# A nanobody against a STAS/SEC14 domain, edit by edit

The surface this nanobody covers has a helix on one side and a beta strand on the other, with loops and part of another helix around them. It belongs to a STAS/SEC14 domain-containing protein from Cytophagales. All structures and binding outcomes here are computed, not measured.

Target sequence: MATQELLSQPHLLISYDYENEWLYADWIGDQDLQSVQEGCEQLLEFLKAERCQKVLNDNSRVTSMWSDAAEWGGKVWFPAMAEGGLKYFAWVYSPNHYSRLSTDLMLGYTTSPIVATFDDIGTASAWLRQM

Starting nanobody: EVQLVESGGGVVQPGGSLRLSCAASGFTFSNLNMYWYRQAAGIERELIASISFEGYGAYVDSVKGRFTISRDNSENTMYLQMNSLRAEDTGLYYCAAVPRVGGVVVHFSYWGQGTLVTVSS

Structure prediction before any mutation:
Amino acid sequence: MATQELLSQPHLLISYDYENEWLYADWIGDQDLQSVQEGCEQLLEFLKAERCQKVLNDNSRVTSMWSDAAEWGGKVWFPAMAEGGLKYFAWVYSPNHYSRLSTDLMLGYTTSPIVATFDDIGTASAWLRQM
Amino acid sequence: EVQLVESGGGVVQPGGSLRLSCAASGFTFSNLNMYWYRQAAGIERELIASISFEGYGAYVDSVKGRFTISRDNSENTMYLQMNSLRAEDTGLYYCAAVPRVGGVVVHFSYWGQGTLVTVSS
């Protein structure tokens, strides 16, 4: 009961954590432009619906390069998230080097909200709790 | 105190090459993710390339195949090798850095002053 599943798809699970009051996005497997854009748009809808200010974004199970979505994510999606009320975004890196490069490239386009990156969910959660 | 200093800019003809350097101090360099940006007159600063702390580079489409980003952790320096330069590559080139873990990527606090690249015939 501390969490509620909002979305369950093969490439993305989204849940709301009632104890910590954040959205948890668990991305799974190969991602590309289409899957990233679809998942990001769904996360934006849930952010607005929950009136949420925090996202824990978990890429630890991502297995592919998705850099084709990086510019859109940084210039379009992140500003939309910030306008929708997002203040803090904790990003857990994938162990896959090309997925990590995709994350870094998106963040190079990003000017809002506050985003911090981590190697593991424990440190990401601790940081996000302090916010 | 964190400092970034760009160098290596200059005047070059179309088709020429330049190598830019970004020397970093005040950080543990091996923990930095780093970026190159450029700014042409009248245009907002634009992303060019990124390099991870491990040395893996990524590029925007306009420079893929012409530019190579690299780093030398023993020299605390990131590089941008620019080949096949075009007039539209003219601009002021900046580096930026962020710690890979716990660093706030948005609103880079660590920018250099820039190094000017002029590509003219």
């Amino acid at each position: 009961m501390a969490t509620q599943e909002l979305l369950s798809q093969p490439h993305l699970l989204i849940s709301y954590d009632y104890e910590n009051e954040w959205l948890y996005a668990d991305w799974i497997g190969d991602q590309d432009l289409q899957s990233v854009q679809e998942g990001c748009e769904q996360l934006l809808e849930f952010l607005k619906a929950e009136r949420c200010q925090k996202v824990l974004n978990d890429n630890s199970r991502v297995t592919s390069m998705w850099s084709d979505a990086a510019e859109w994510g940084g210039k379009v999606w992140f500003p939309a998230m910030a306008e929708g009320g997002l203040k803090y975004f904790a990003w857990v890196y994938s162990p896959n080097h090309y997925s990590r490069l995709s994350t870094d490239l998106m963040l190079g386009y990003t000017t809002s909200p506050i985003v911090a990156t981590f190697d593991d969910i424990g440190t990401a959660s601790a940081w996000l709790r302090q916010m | 105190e964190v400092q970034l200093v760009e160098s290596g800019g200059g005047v070059v003809q179309p088709g020429g090459s330049l190598r830019l350097s970004c020397a970093a101090s005040g950080f543990t360099f091996s923990n930095l993710n780093m970026y190159w940006y450029r700014q042409a007159a009248g245009i907002e600063r634009e992303l060019i390339a990124s390099i991870s702390f491990e040395g893996y580079g990524a590029y925007v489409d306009s420079v893929k195949g012409r530019f190579t980003i690299s780093r030398d952790n023993s020299e605390n320096t990131m590089y941008l090798q620019m080949n096949s330069l075009r007039a539209e590559d003219t601009g002021l080139y900046y580096c930026a850095a962020v710690p890979r873990v716990g660093g706030v990527v948005v609103h880079f606090s660590y920018w250099g002053q820039g190094t000017l690249v002029t590509v003219s015939s």

Residues are numbered sequentially along each chain, not by an antibody scheme. Edits are always to the binder, whose variable loops are CDR1, CDR2 and CDR3.

## 1. Gly57Tyr + Val101Met

Would Gly57Tyr + Val101Met make the starting design worse or better at binding? Far worse, by prediction. Gly57 in CDR2 grazes target Leu101, while Val101 in CDR3 brushes target Thr117, Phe118 and Asp119. The mutant cannot be placed reliably on the target. Added bulk may be responsible, but neither edit can be singled out.

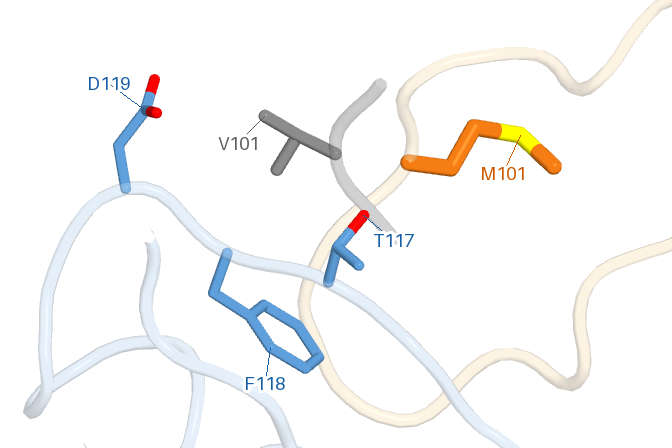
Val101Met laid onto the earlier pose, with the old side chain gray, the new one orange, and target Thr117, Phe118 and Asp119 blue. Here and below, any dashes link polar atoms that lie close in one sampled model; the discussion ignores those that don't recur across predictions.

## 2. Tyr56Phe

How does Tyr56Phe affect the favourability of binding? It is predicted to stay about level. Either ring at this CDR2 position rests against target His97 and Leu101, suggesting that the hydroxyl adds little. Binder Val60 also meets target Tyr109, without evident benefit.

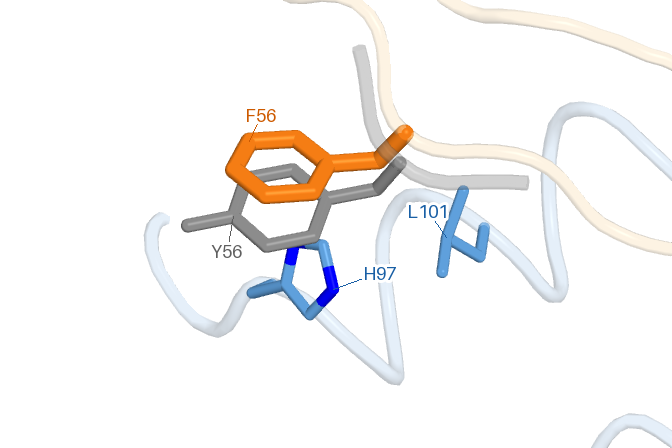
Tyr56Phe beside target His97 and Leu101.

## 3. Tyr56Gln

Is Tyr56Gln an improvement or a regression over the running best? A large predicted regression. A flexible amide replaces the ring lying against target His97 and Leu101, and no convincing bound arrangement emerges. This particular design may depend on that packing.

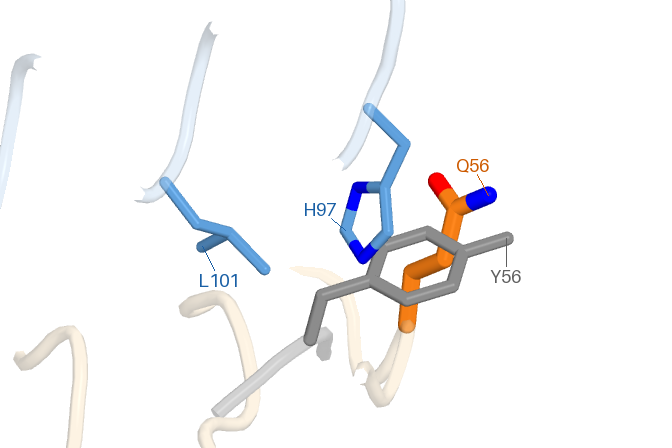
Tyr56Gln beside target His97 and Leu101.

## 4. Glu54Asp + Val105Thr

Could Glu54Asp + Val105Thr boost binding? Yes, predicted binding improves, and both edits carry forward. In CDR2, Glu54 has a hydrogen bond to target His97 and a salt bridge to target Arg100, whereas the shorter Asp54 hardly reaches the histidine. Binder Asn33 also loses its bond to target Tyr93.

Meanwhile, CDR3 shifts along the target's strand. The backbone at position 105 switches its hydrogen bonding from target Val115 to Thr117. Binder His107 takes over both the pairing with Val115 and the packing against target Leu107, whose backbone it also bonds. This new alignment may explain the gain, though neither edit is tested alone.

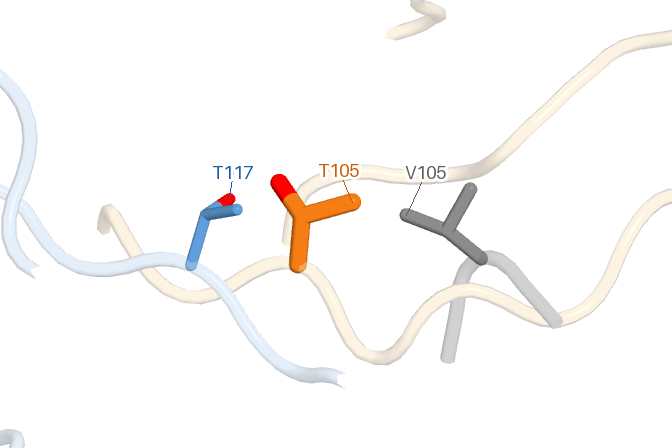
Val105Thr near target Thr117, with the old binder laid onto the new pose.

## 5. Val106Leu

Would Val106Leu weaken or strengthen binding? It is predicted to weaken it sharply. Val106 in CDR3 only skims target Ile114, Val115, Ala116 and Trp127, yet the leucine mutant yields no trustworthy complex. Such light contacts do not explain so large a loss.

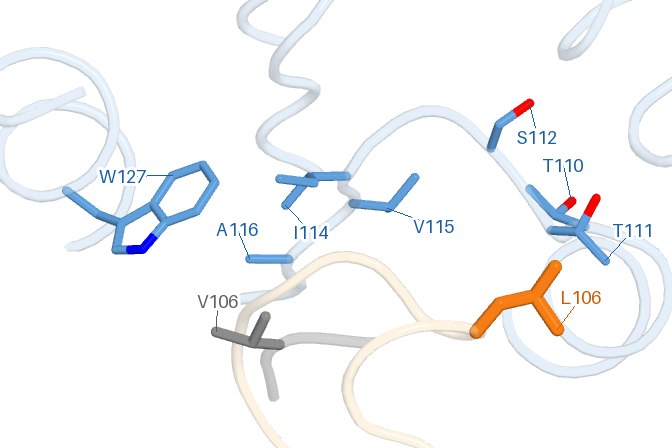
Val106Leu laid onto the earlier pose, among target residues including Ile114, Val115, Ala116 and Trp127.

## 6. Ser50Tyr

What does Ser50Tyr do to the favourability of binding? Very little, as computed. Ser50 in CDR2 scarcely meets target Leu105, while tyrosine packs against target Leu101 and Asp104 and hydrogen-bonds to the latter. Losses may offset this: binder Leu47 leaves target Leu105, and binder His107 drops its bond to target Leu107.

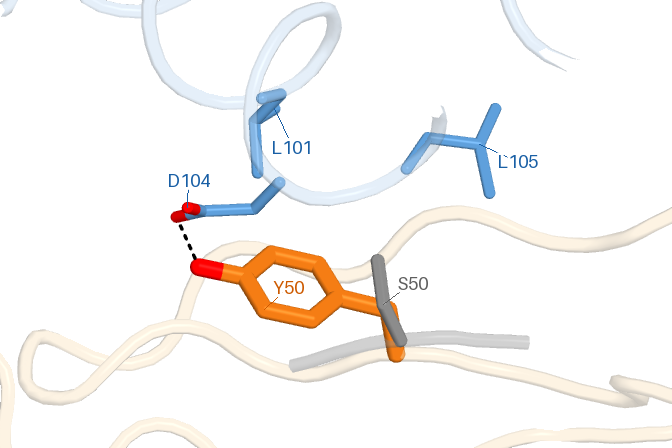
Ser50Tyr with target Leu101, Asp104 and Leu105.

## 7. Ser109Lys

Does Ser109Lys improve on the running best or fall behind it? It improves predicted binding and is kept. Ser109 in CDR3 has no lasting target contact. Lysine reaches target Gly108 and hydrogen-bonds to the backbone of target Leu107 and Thr110. A helix ends here, and its exposed carbonyl oxygens plausibly suit a long, positive side chain. Binder His107 gives up its bond to target Leu107 but settles against Ala116 and Thr117 on the strand, bonding to the threonine.

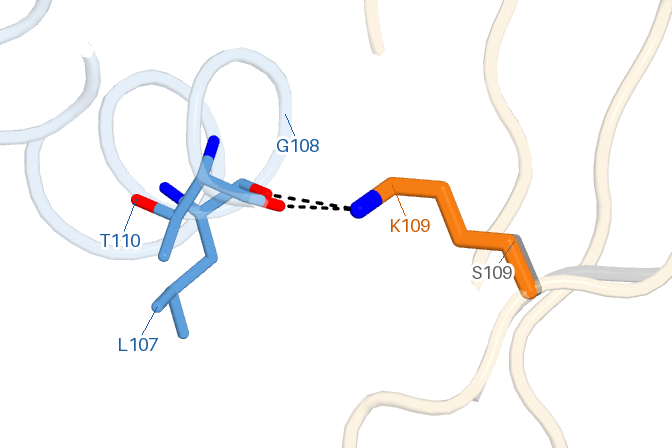
Ser109Lys with target Leu107, Gly108 and Thr110.

## 8. Asn33Leu

Could Asn33Leu tighten the binder's hold? Yes, modelled binding improves, making this the running best. Asn33 in CDR1 only brushes target Tyr93, whereas leucine packs against target Asp104, presumably along its carbon atoms. Packing spreads elsewhere too: binder Tyr35, Ala58 and Val104 meet target Asp104, Leu105 and Trp127, respectively. A snugger fit seems to outweigh the bond lost between binder Lys109 and target Thr110.

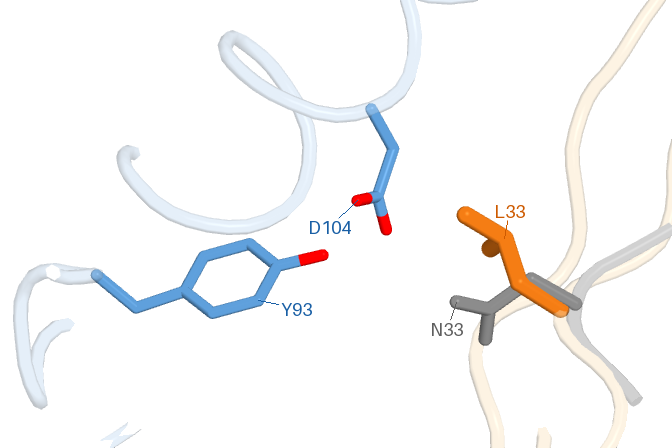
Asn33Leu with target Tyr93 and Asp104.

## 9. Tyr35His + Phe108Val

Would Tyr35His + Phe108Val make binding worse or better? Neither, in the prediction. Tyr35 in CDR1 bonds to the backbone of target Asp104 and packs against it and Gly108; histidine merely grazes them. In CDR3, valine loses Phe108's contact with target Ile114. Binder Lys109 regains its bond to target Thr110, but the contacts do not fully explain the tolerance.

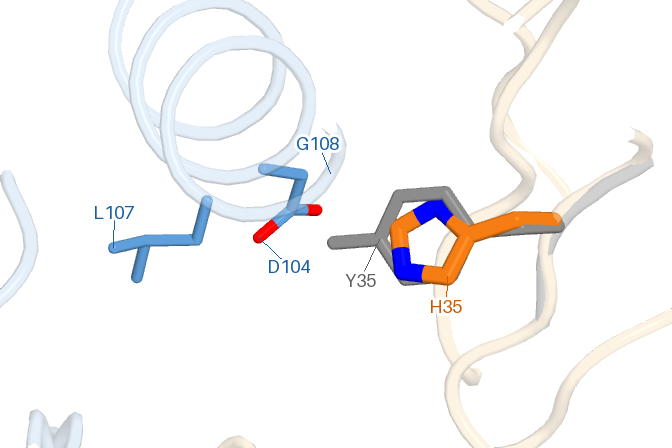
Tyr35His with target Asp104, Leu107 and Gly108.

## 10. Ser52Arg

How does the favourability of binding respond to Ser52Arg? It is expected to hold steady. Ser52 in CDR2 lightly touches target Leu101 and Asp104. Arginine forms a salt bridge with that aspartate, bonds to target Tyr93 and adds packing. It also lies against the target's positive Arg100, and repulsion may cancel the gains.

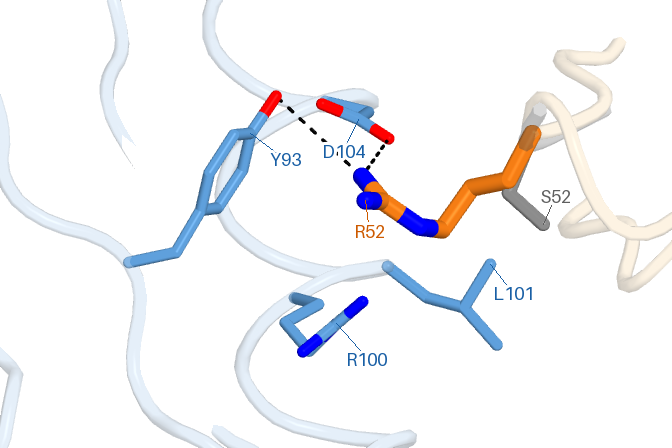
Ser52Arg among target Tyr93, Arg100, Leu101 and Asp104.

## 11. Tyr56Glu + Phe108Leu

Is Tyr56Glu + Phe108Leu an improvement or a regression? Neither; predicted binding is on par. Glu56 keeps contact with target Leu101 but loses His97, Leu108 lets go of target Ile114, and binder Ala58 leaves target Leu105. Given glutamine's earlier result, the edits retained since may have made the ring at 56 less necessary.

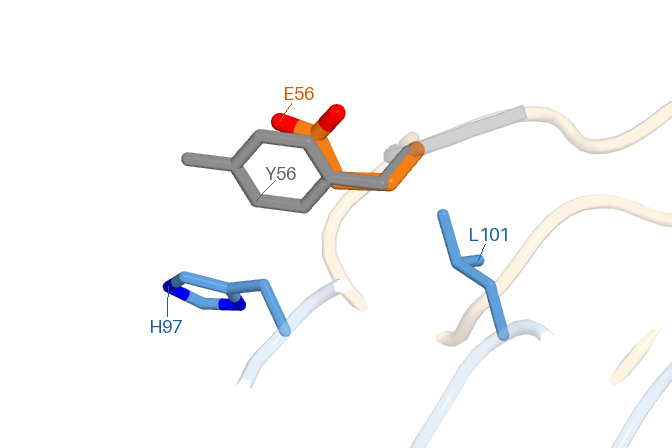
Tyr56Glu beside target His97 and Leu101.

## 12. Ser52Asp

Could Ser52Asp raise affinity? No, computed binding stays level. Aspartate packs against target Leu101 but brings negative charge near target Asp104. With both Arg100 and Asp104 on this stretch of the target, either charge seems to meet an unfriendly neighbour.

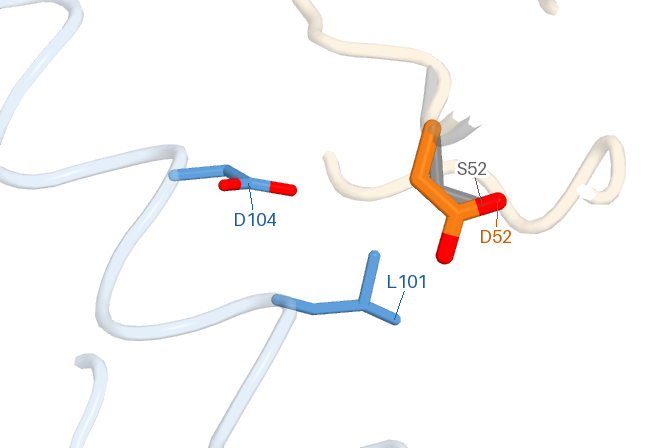
Ser52Asp beside target Leu101 and Asp104.

## 13. Gly103Leu

Would Gly103Leu hurt binding or help it? Neither, as modelled. Gly103 in CDR3 skims target Thr117, Phe118 and Thr123. Leucine rests on Thr123, and binder Lys109 recovers its bond to target Thr110. The new packing may be too peripheral to matter.

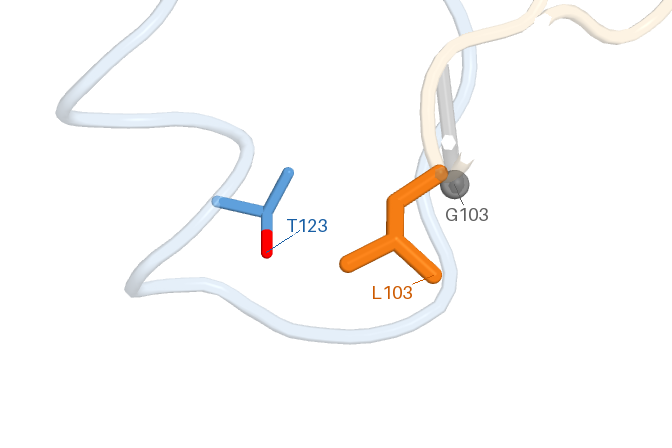
Gly103Leu beside target Thr123.

## 14. Val104Lys

How is the favourability of binding affected by Val104Lys? The prediction is essentially unchanged. Both side chains at this CDR3 position lie against target Phe118 and Trp127. Lysine's hydrocarbon stem probably stands in for valine against these rings.

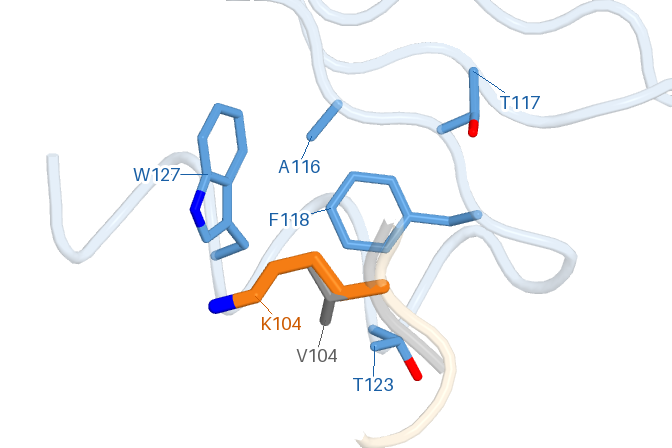
Val104Lys among target residues including Phe118 and Trp127.

## 15. Leu33Phe + Tyr56Trp

Is Leu33Phe + Tyr56Trp a step forward or back from the running best? A step back in predicted binding. Phe33 still meets target Asp104, and Trp56 still covers target His97 and Leu101. However, binder Tyr35 loses its packing against Asp104, and binder His107 no longer packs against target Val115 and Ala116. The larger rings may unsettle the fit, though their effects cannot be separated.

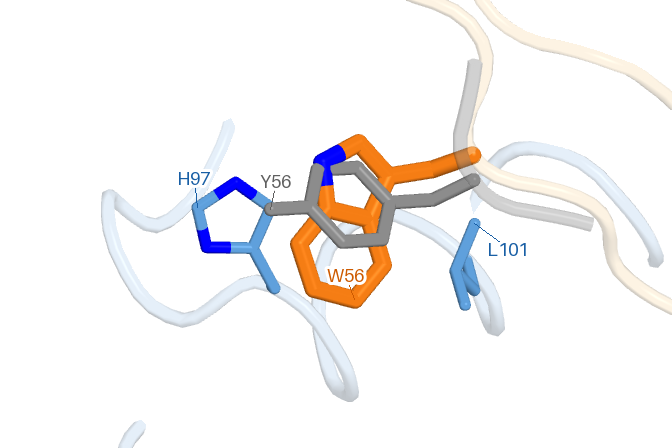
Tyr56Trp beside target His97 and Leu101.

## 16. Gly103Trp

Could Gly103Trp strengthen binding? No, it is predicted to stay level. Like leucine, tryptophan turns glycine's glancing contact with target Thr123 into packing. The position appears to have room for bulk without rewarding it.

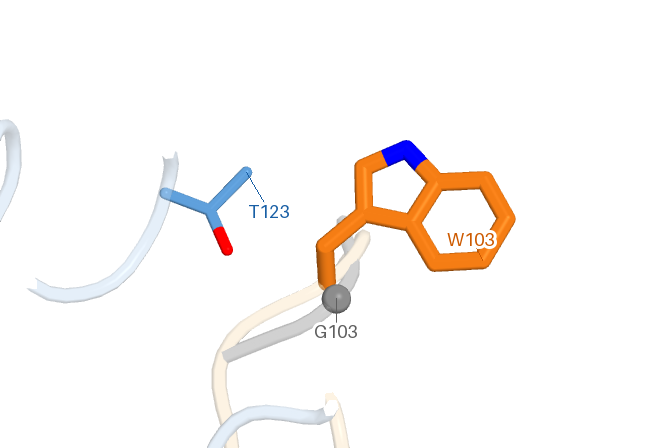
Gly103Trp beside target Thr123.

## 17. Tyr35Phe

Would Tyr35Phe make this a worse binder or a better one? Neither, by prediction. Without the hydroxyl, the residue loses its hydrogen bond and packing with target Asp104, while its ring stays against target Gly108. That bond may be worth little more than the bonds to water it replaces.

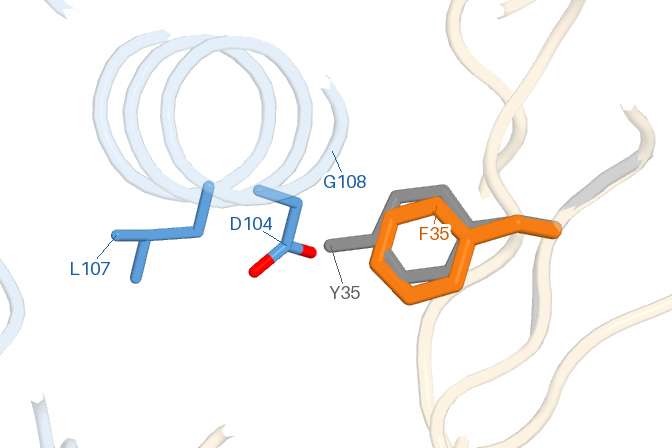
Tyr35Phe with target Asp104, Leu107 and Gly108.

## 18. Ser52Asp + Val106Leu

How does Ser52Asp + Val106Leu change the favourability of binding? Hardly at all, as computed. Asp52 again packs against target Leu101 near Asp104. Leu106 skims the same target residues as valine, and binder Val104 loses contact with target Trp127. Val106Leu was very costly in mutant 5, so Leu33, Lys109 or Asp52 may cushion it here.

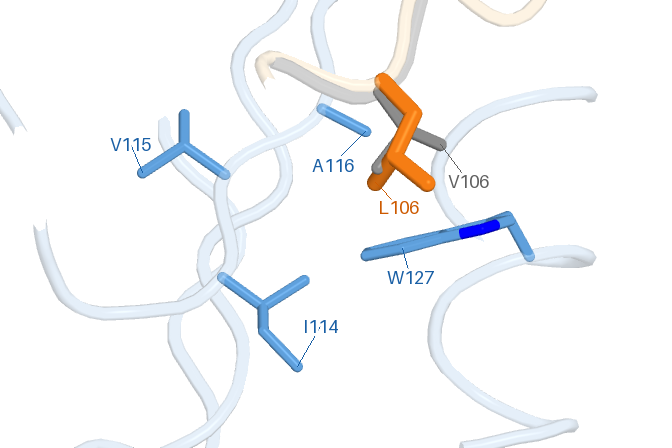
Val106Leu with target Ile114, Val115, Ala116 and Trp127.

## What this target wants

The best design overall is mutant 8, which carries Asn33Leu + Glu54Asp + Val105Thr + Ser109Lys. Its interface is modelled confidently, and it is predicted to bind far better than the start.

Final sequence: EVQLVESGGGVVQPGGSLRLSCAASGFTFSNLLMYWYRQAAGIERELIASISFDGYGAYVDSVKGRFTISRDNSENTMYLQMNSLRAEDTGLYYCAAVPRVGGVTVHFKYWGQGTLVTVSS

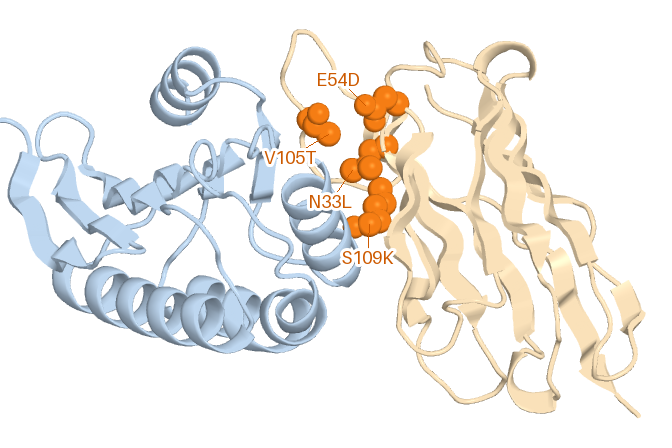
The final complex, with the target pale blue, the binder pale orange and side chains that differ from the start as orange spheres.

Along the target's strand, the predictions favor a CDR3 whose backbone pairs through Thr105 and His107 with target Thr117 and Val115. The histidine also packs against the strand, while position 104 offers hydrocarbon surface to target Phe118 and Trp127. At 109, they favor lysine, a donor long enough to reach the backbone at the helix's end.

Across the helix, they favor leucine over asparagine at 33. Binder Tyr35, Tyr56, Ala58 and framework Leu47 supply further packing, and framework Tyr37 bonds to the backbone of target Gly108.

Extra contacts from binder positions 50, 52 and 103 bring no predicted gain. The predictions argue against the paired enlargements tried at 33 and 56 and at 57 and 101. Glutamine at 56 and leucine at 106 are also risky, although tolerance at these positions appears to depend on the rest of the binder.